# Designing a minibinder for ribosome hibernation promoting factor

The target is ribosome hibernation promoting factor from Ectothiorhodospiraceae.

Target sequence: MHINLTGRHVDISPGLKSFVMQKLERVVRHFDQITNMHVIVSAEKQSHRAEATWHVAGADMFAEASHPDLRGAITVLIDRIDGQVRKHKDKKSDHDRTKVDNLALREKADRQADESEREVEDDA

Starting binder: DDDVYEIAQPYYDFFRYFYRRVKRRGGNTTEIEAILKELAAAMERGNDRELDRAMEKYRRFMRKYQRQ

Predicted starting complex, target first:
């Protein structure tokens, strides 16, 4: 699993990066379907924003948080990511076997299509 | 501004995969395409204000999407 951490108007110290990476990995390591996560932290006039985007099988996910302190924003963000990841997992578990089977087939098709579309870049 | 490309690129890449998934499933991609164009324009011009606008449209779109 790869986590990209970028700062907008904020310097990302190695210590902050390690803190973020450690906390996020603890949250997401139980969810094998998450391969990449992009996290951006931003300084605003009176607060900090933290936001994340990631893919799970069959879904595209987003979380955000704001807090006066940068570490506060990251902490709230991580809690929200944890909540969304758990909710997505519970949603799949709450549906019957037929829906689970259909979801798995669609997720497989989506991965295969995404891999095929790598060669179709709109940059020529 | 050099940071515009680095900030926008992950959003653009993420949203492009999102676009392809929605399109493959026959969904409406009009708003997604508009946001992708705004992200691309901000990256091309290195324009901080354009990036902020595109990112806010992206956030509003994703909030709506997740609640439906």
């Amino acid at each position: 699993m790869h986590i990209n951490l970028t700062g907008r108007h904020v310097d990302i110290s190695p210590g902050l990066k390690s803190f973020v990476m450690q906390k996020l990995e603890r949250v997401v390591r139980h969810f094998d379907q998450i391969t990449n996560m992009h996290v951006i932290v931003s300084a605003e006039k009176q607060s900090h924003r933290a936001e994340a985007t990631w893919h799970v099988a069959g879904a595209d996910m987003f979380a955000e948080a704001s807090h006066p302190d940068l570490r506060g924003a990251i902490t709230v963000l991580i809690d929200r990511i944890d909540g969304q990841v758990r909710k997505h997992k519970d949603k799949k578990s709450d549906h019957d076997r037929t829906k689970v089977d259909n979801l798995a087939l669609r997720e497989k098709a989506d991965r295969q299509a995404d891999e095929s579309e790598r060669e179709v870049e709109d940059d020529a | 501004d050099d940071d515009v490309y680095e900030i926008a690129q992950p959003y653009y890449d993420f949203f492009r995969y999102f676009y392809r998934r929605v399109k493959r499933r026959g969904g409406n991609t009009t708003e997604i395409e508009a946001i992708l164009k705004e992200l691309a324009a901000a990256m091309e011009r290195g324009n901080d204000r354009e990036l902020d606008r595109a990112m806010e449209k992206y956030r509003r779109f994703m909030r709506k999407y997740q609640r439906q």

All structures and outcomes here come from computed predictions, not from measured affinities.

## R21K and R59K

Problem: In helix 1 of the binder, R21 forms salt bridges with target D60 and D110. In helix 3, R59 pairs with target E51 and lies against R49 and F62. Can lysines do both jobs?

Solution: The mutant ranks far worse, and the model cannot place it reliably. Charge is conserved, so arginine's broad, hydrogen-bonding tip may matter at one or both sites. The starting binder remains the template, the best design so far.

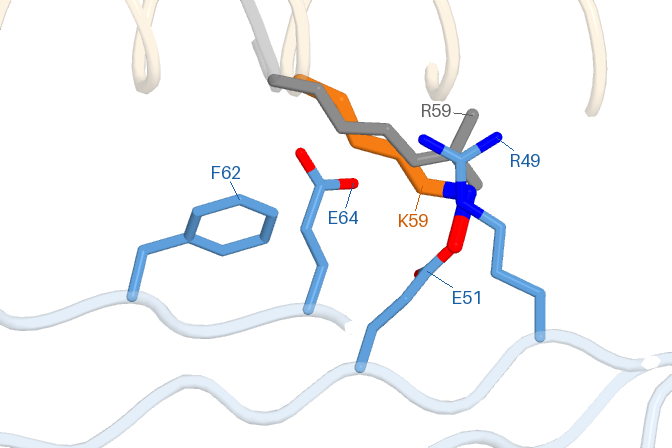
R59K near target R49, E51 and F62, with the old side chain gray, the new one orange and target residues blue. In every panel, a dashed line is a polar contact in that particular model; some don't hold up in repeat predictions, and the text doesn't count them.

## F14L and R24N

Problem: Binder F14 rests on target T53, W54 and H55, while R24 touches A113 and pairs with D114. What do smaller residues do?

Solution: The ranking hardly moves, so the template stays. L14 contacts target H38 and T53, and N24 only grazes the target. Leucine seems an adequate hydrophobic substitute, and the D114 salt bridge looks dispensable.

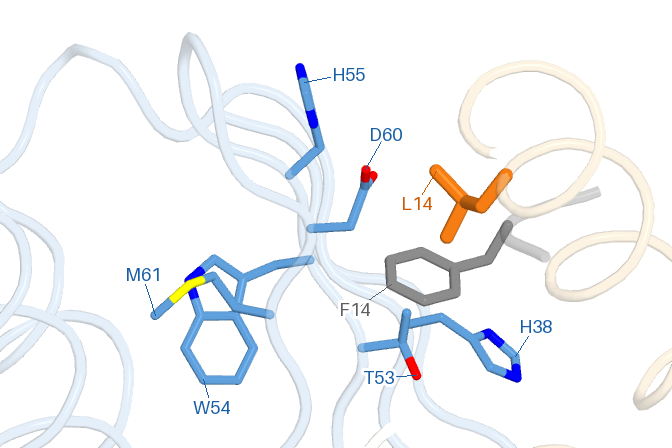
F14L near target H38, T53, W54 and H55.

## M62A

Problem: Binder M62, in helix 3, leans on target F62. Is alanine enough?

Solution: This mutant is predicted to bind worse and is dropped. A62 still touches target F62, but binder R20 and R25 lose their salt bridges. Those also vanished in the previous mutant at no apparent cost, so the contacts offer no clear explanation.

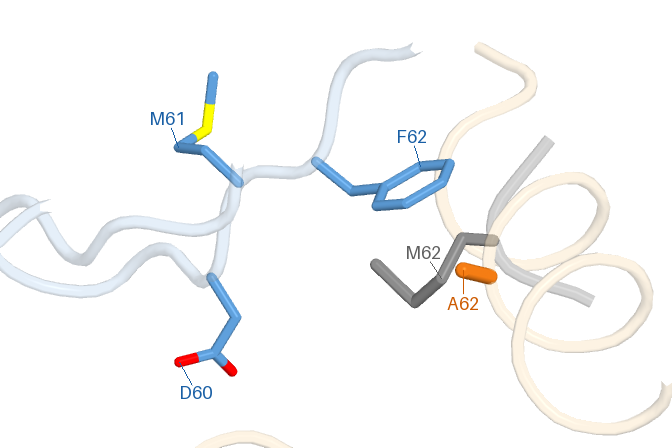
M62A near target D60, M61 and F62.

## Y17W and R24E

Problem: Binder Y17 lies against target H55, and R24 pairs with D114. How do a larger ring and a reversed charge fare?

Solution: They are predicted to impair binding and are discarded. The binder shifts, W17 meets target D60, and E24 finds no lasting partner. Either the added bulk or an acid near target D114 could be responsible.

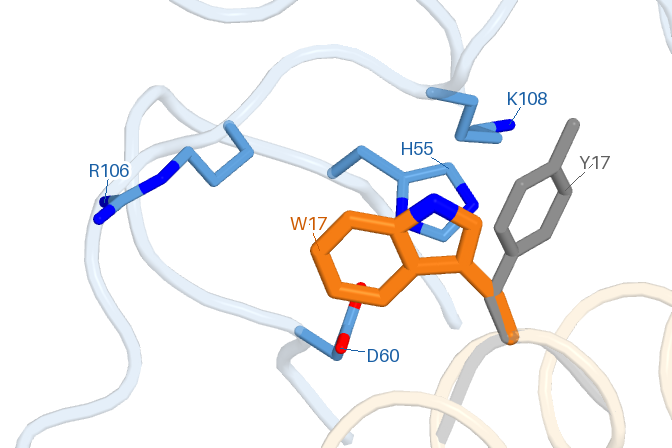
Y17W near target H55 and D60, with the old binder laid onto the new pose.

## P10A and D48E

Problem: Binder P10, in helix 1, touches target H38. D48, in helix 3, holds target R8 through a salt bridge and a backbone hydrogen bond. What follows from changing both?

Solution: The mutant ranks better and becomes the template. Both new residues contact their partners only lightly, while binder V4 now meets target R8. Replacing proline may regularize the helix, but neither substitution is tested alone.

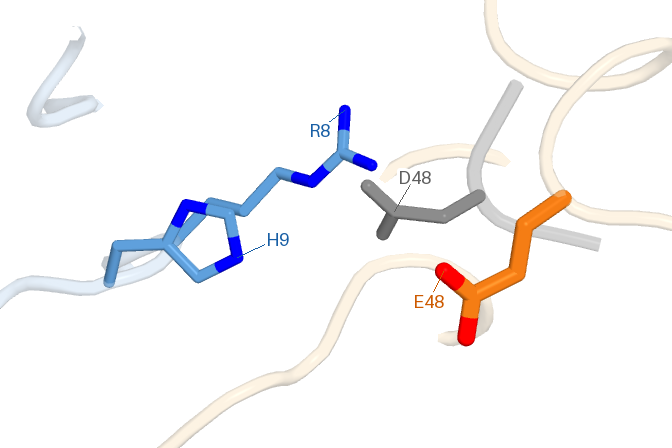
D48E near target R8 and H9.

## D3A and Y17V

Problem: Binder D3 brushes target T6 and G7, and Y17 now has no stable partner. Does trimming them matter?

Solution: Binding is predicted to worsen, so neither is kept. A3 skims target G7 and V17 reaches H55, but binder V4 loses target R8. Valine's poor helix propensity may contribute.

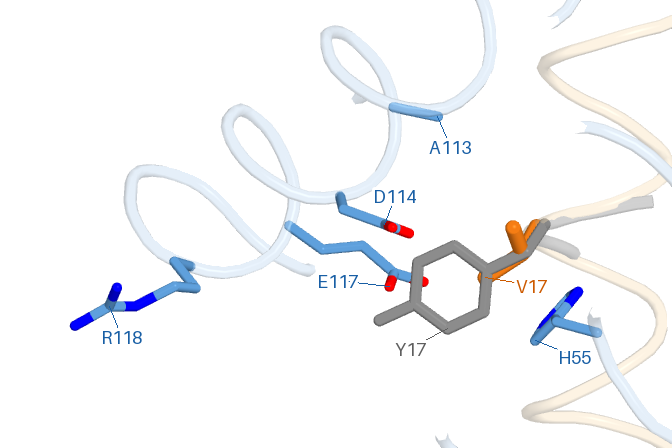
Y17V near target H55, D114 and E117.

## F18H and M62A

Problem: Binder F18, in helix 1, sits against target D60, and M62 against target F62. What happens with histidine and alanine there?

Solution: The pair ranks far worse, leaving the template unchanged. Both residues keep their partners, but the binder moves, and Y11 and R63 lose packing against target E51 and E64. The altered pose may be the cost.

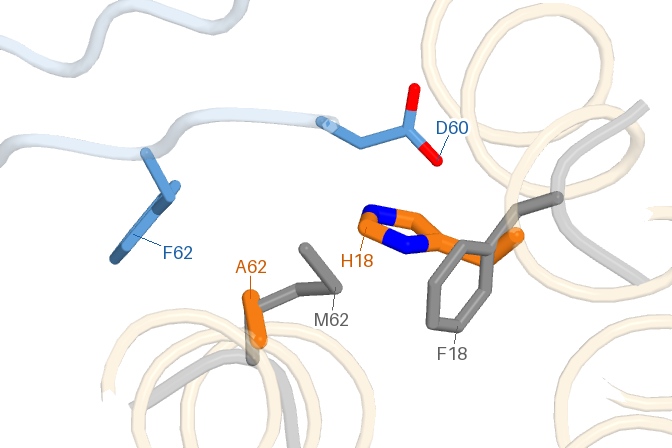
F18H and M62A near target D60 and F62, with the old binder laid onto the new pose.

## Y11F, Y17V and K37R

Problem: Binder Y11 contacts target I40 and E51, hydrogen-bonding to the latter. Y17 and K37, the second in helix 2, lack stable partners. How does substituting all three turn out?

Solution: By the model, this mutant is less likely to bind, and it is set aside. In a shifted pose, F11 keeps only target I40, V17 touches H55, and R37 stays unengaged. The missing hydrogen bond is one suspect.

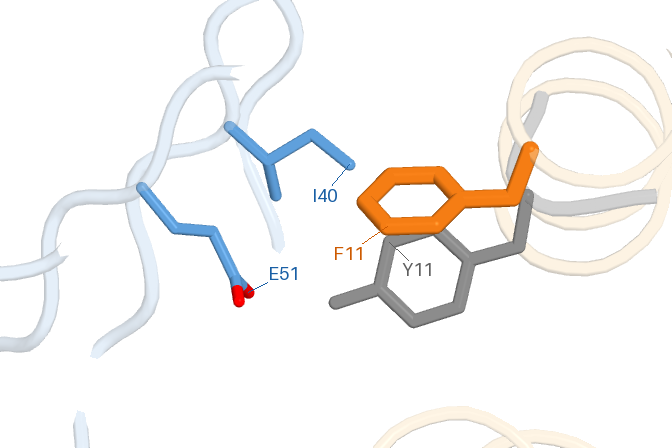
Y11F near target I40 and E51.

## Y11F

Problem: What if the only change is removing the binder Y11 hydroxyl that bonds to target E51?

Solution: Predicted binding is far worse, and the tyrosine stays. F11 retains target I40 but loses E51, and the binder shifts. In this template, the hydroxyl probably helps fix the pose.

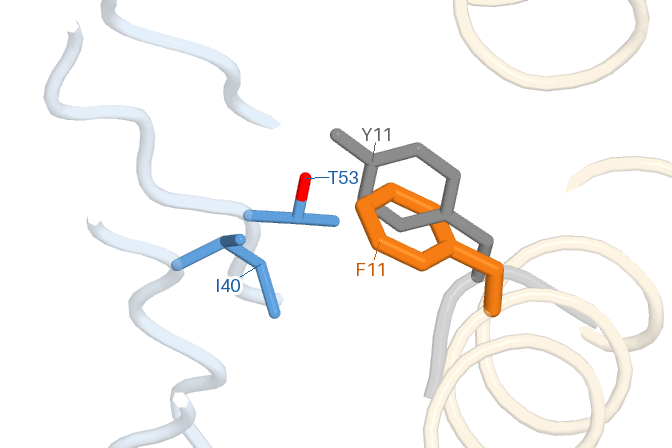
Y11F near target I40 and T53, with the old binder laid onto the new pose.

## D3P and D52F

Problem: Binder D3 grazes target T6 and G7, while D52, in helix 3, forms a salt bridge with target R8. Do proline and phenylalanine suit these sites?

Solution: They are predicted to destabilize the complex greatly and are rejected. P3 keeps the same light contacts, while F52 lies against target R8. Losing the charge pair is a plausible cause, though proline may contribute.

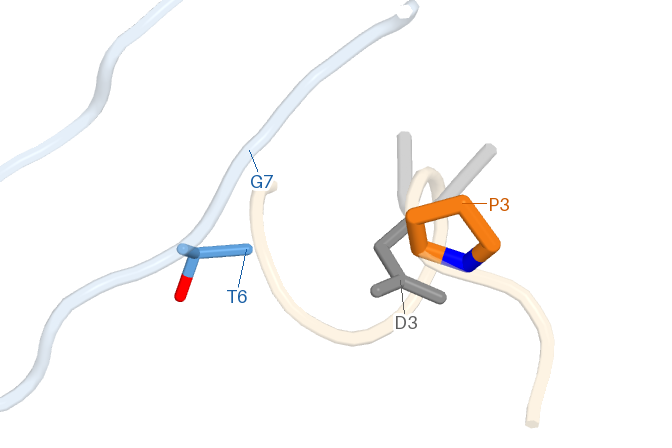
D3P near target T6 and G7.

## F18H

Problem: Binder F18 presents a nonpolar ring to target D60. What does histidine do on its own?

Solution: It is predicted to improve binding and joins the template. H18 keeps the contact and adds a hydrogen bond to target D60, so a polar ring probably suits the carboxylate better. This also implicates M62A in the pair's earlier poor ranking.

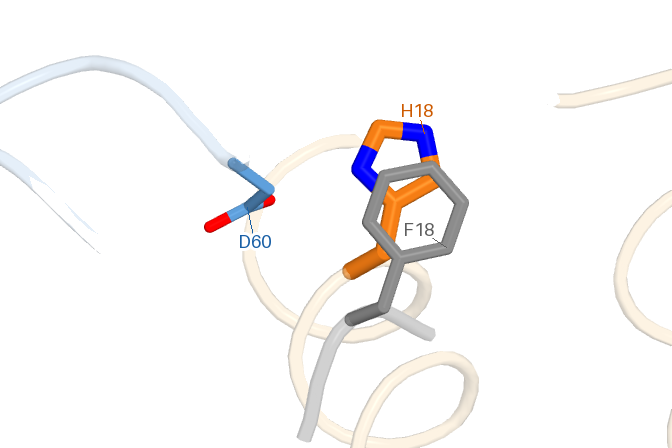
F18H beside target D60.

## A10G and M55S

Problem: Binder A10 lightly touches target H38, and M55, in helix 3, just reaches target R8. Can both be pared back?

Solution: The mutant ranks worse and is not kept. Neither new residue holds a contact, and binder V4, E6 and I7 each lose one. Glycine and serine may loosen their helices.

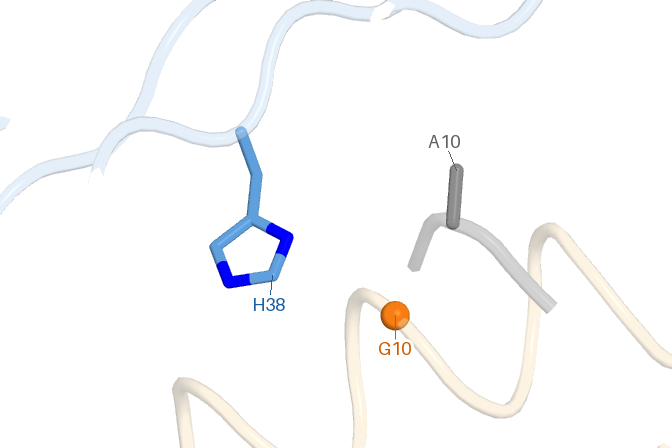
A10G beside target H38.

## Y11F, Y58F and Q66L

Problem: Binder Y11 bonds to target E51, Y58 in helix 3 skims T53 and F62, and Q66 in the terminal loop touches F62. What if all three become less polar?

Solution: Together they are predicted to stabilize the complex, giving a new template. F11 contacts target I40, E51 and T53, F58 settles on F62, and L66 covers M61 and F62. Since Y11F alone ranked far worse earlier, broader hydrophobic packing may be offsetting the lost hydrogen bond.

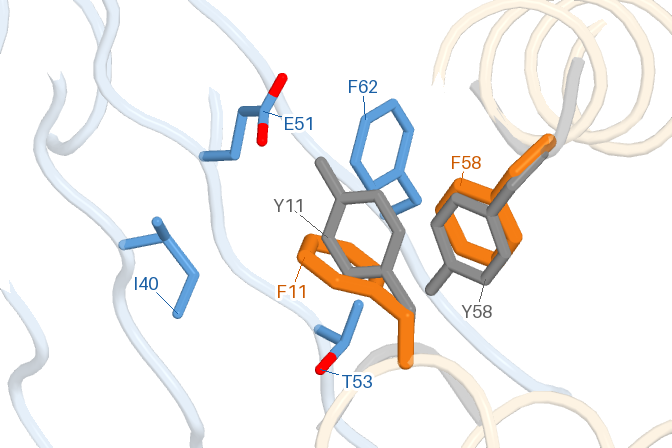
Y11F and Y58F near target I40, E51, T53 and F62, with the old binder laid onto the new pose.

## D3A

Problem: Binder D3 makes glancing contacts with target G7, R8 and H9. Does its charge count?

Solution: Predicted binding is essentially unchanged, and the template stands. A3 brushes only target G7. The aspartate seems to add little, which points to Y17V as the liability in their earlier pairing.

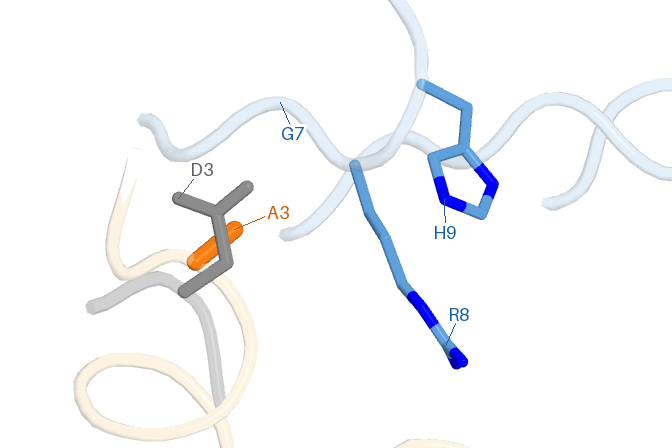
D3A near target G7, R8 and H9.

## F14D and R25Q

Problem: Binder F14 spans target T53, H55, D60 and M61, while R25 sits near the like-charged target R106. How do aspartate and glutamine compare?

Solution: The mutant ranks far worse, yields no trustworthy pose and is dropped. Where leucine was tolerated, aspartate probably strips away hydrophobic packing and puts an acid near target D60. The share due to R25Q is unknown.

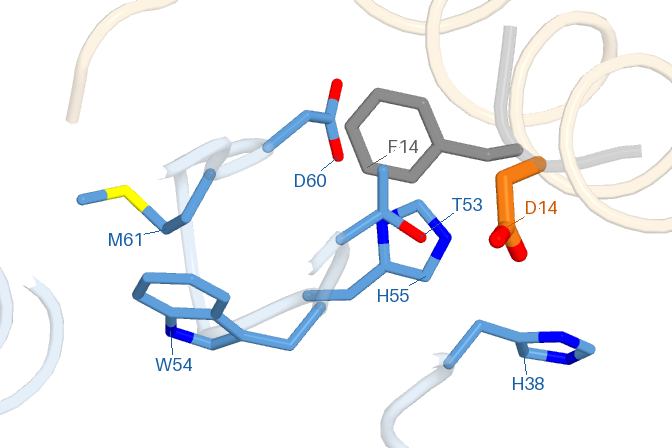
F14D near target T53, H55, D60 and M61, with the mutant laid onto the template's pose.

## D1S and M62A

Problem: Binder D1, at the N-terminus, has no lasting target contact, and M62 still touches target F62. What do serine and alanine do in this template?

Solution: The mutant is more likely to bind, by the model, and is adopted. S1 stays free and A62 keeps target F62. The pose shifts, bringing binder V4, I7 and F58 onto target R8, T6 and T53. F58 and L66 may now make methionine unnecessary, though D1S could also explain the gain.

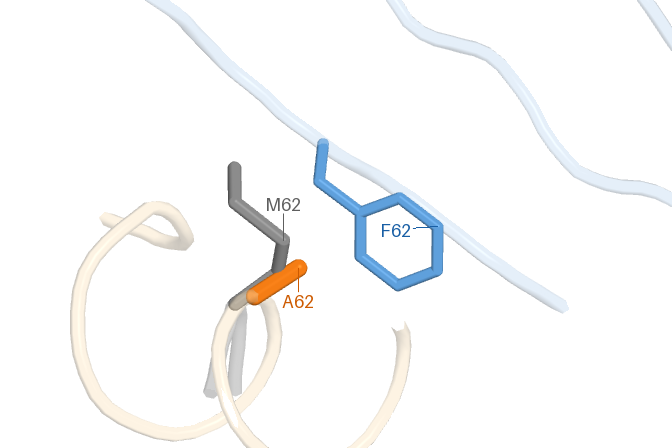
M62A beside target F62, with the old binder laid onto the new pose.

## What this target wants

The best design carries D1S, P10A, Y11F, F18H, D48E, Y58F, M62A and Q66L. It ranks far better than the start, and its interface is confidently predicted.

Final binder: SDDVYEIAQAFYDFFRYHYRRVKRRGGNTTEIEAILKELAAAMERGNERELDRAMEKFRRFARKYLRQ

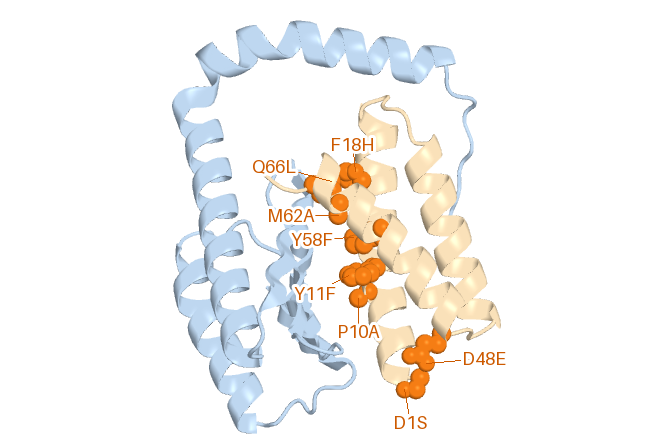
The final complex, with the target pale blue, the binder pale orange and substituted side chains as orange spheres.

The predictions favor hydrophobic side chains at binder positions 7, 11, 14, 58 and 66, covering the target's strands around I40, T53, H55 and F62. Polar partners surround this patch. Binder H18 and R21 engage target D60, R59 pairs with target E51, R63 and R67 with target E64, and binder E48 and D52 with target R8. Alanine suits binder position 10, while position 3 seems to need no charge.

The predictions disfavor mutants that put an acid at binder position 14, replace D52 with phenylalanine, swap both R21 and R59 for lysine, or bring glycine or valine into helix 1, although each of these involves several substitutions. Context matters too: Y11F and M62A each rank worse alone, and appear in improved mutants only alongside F58 and L66.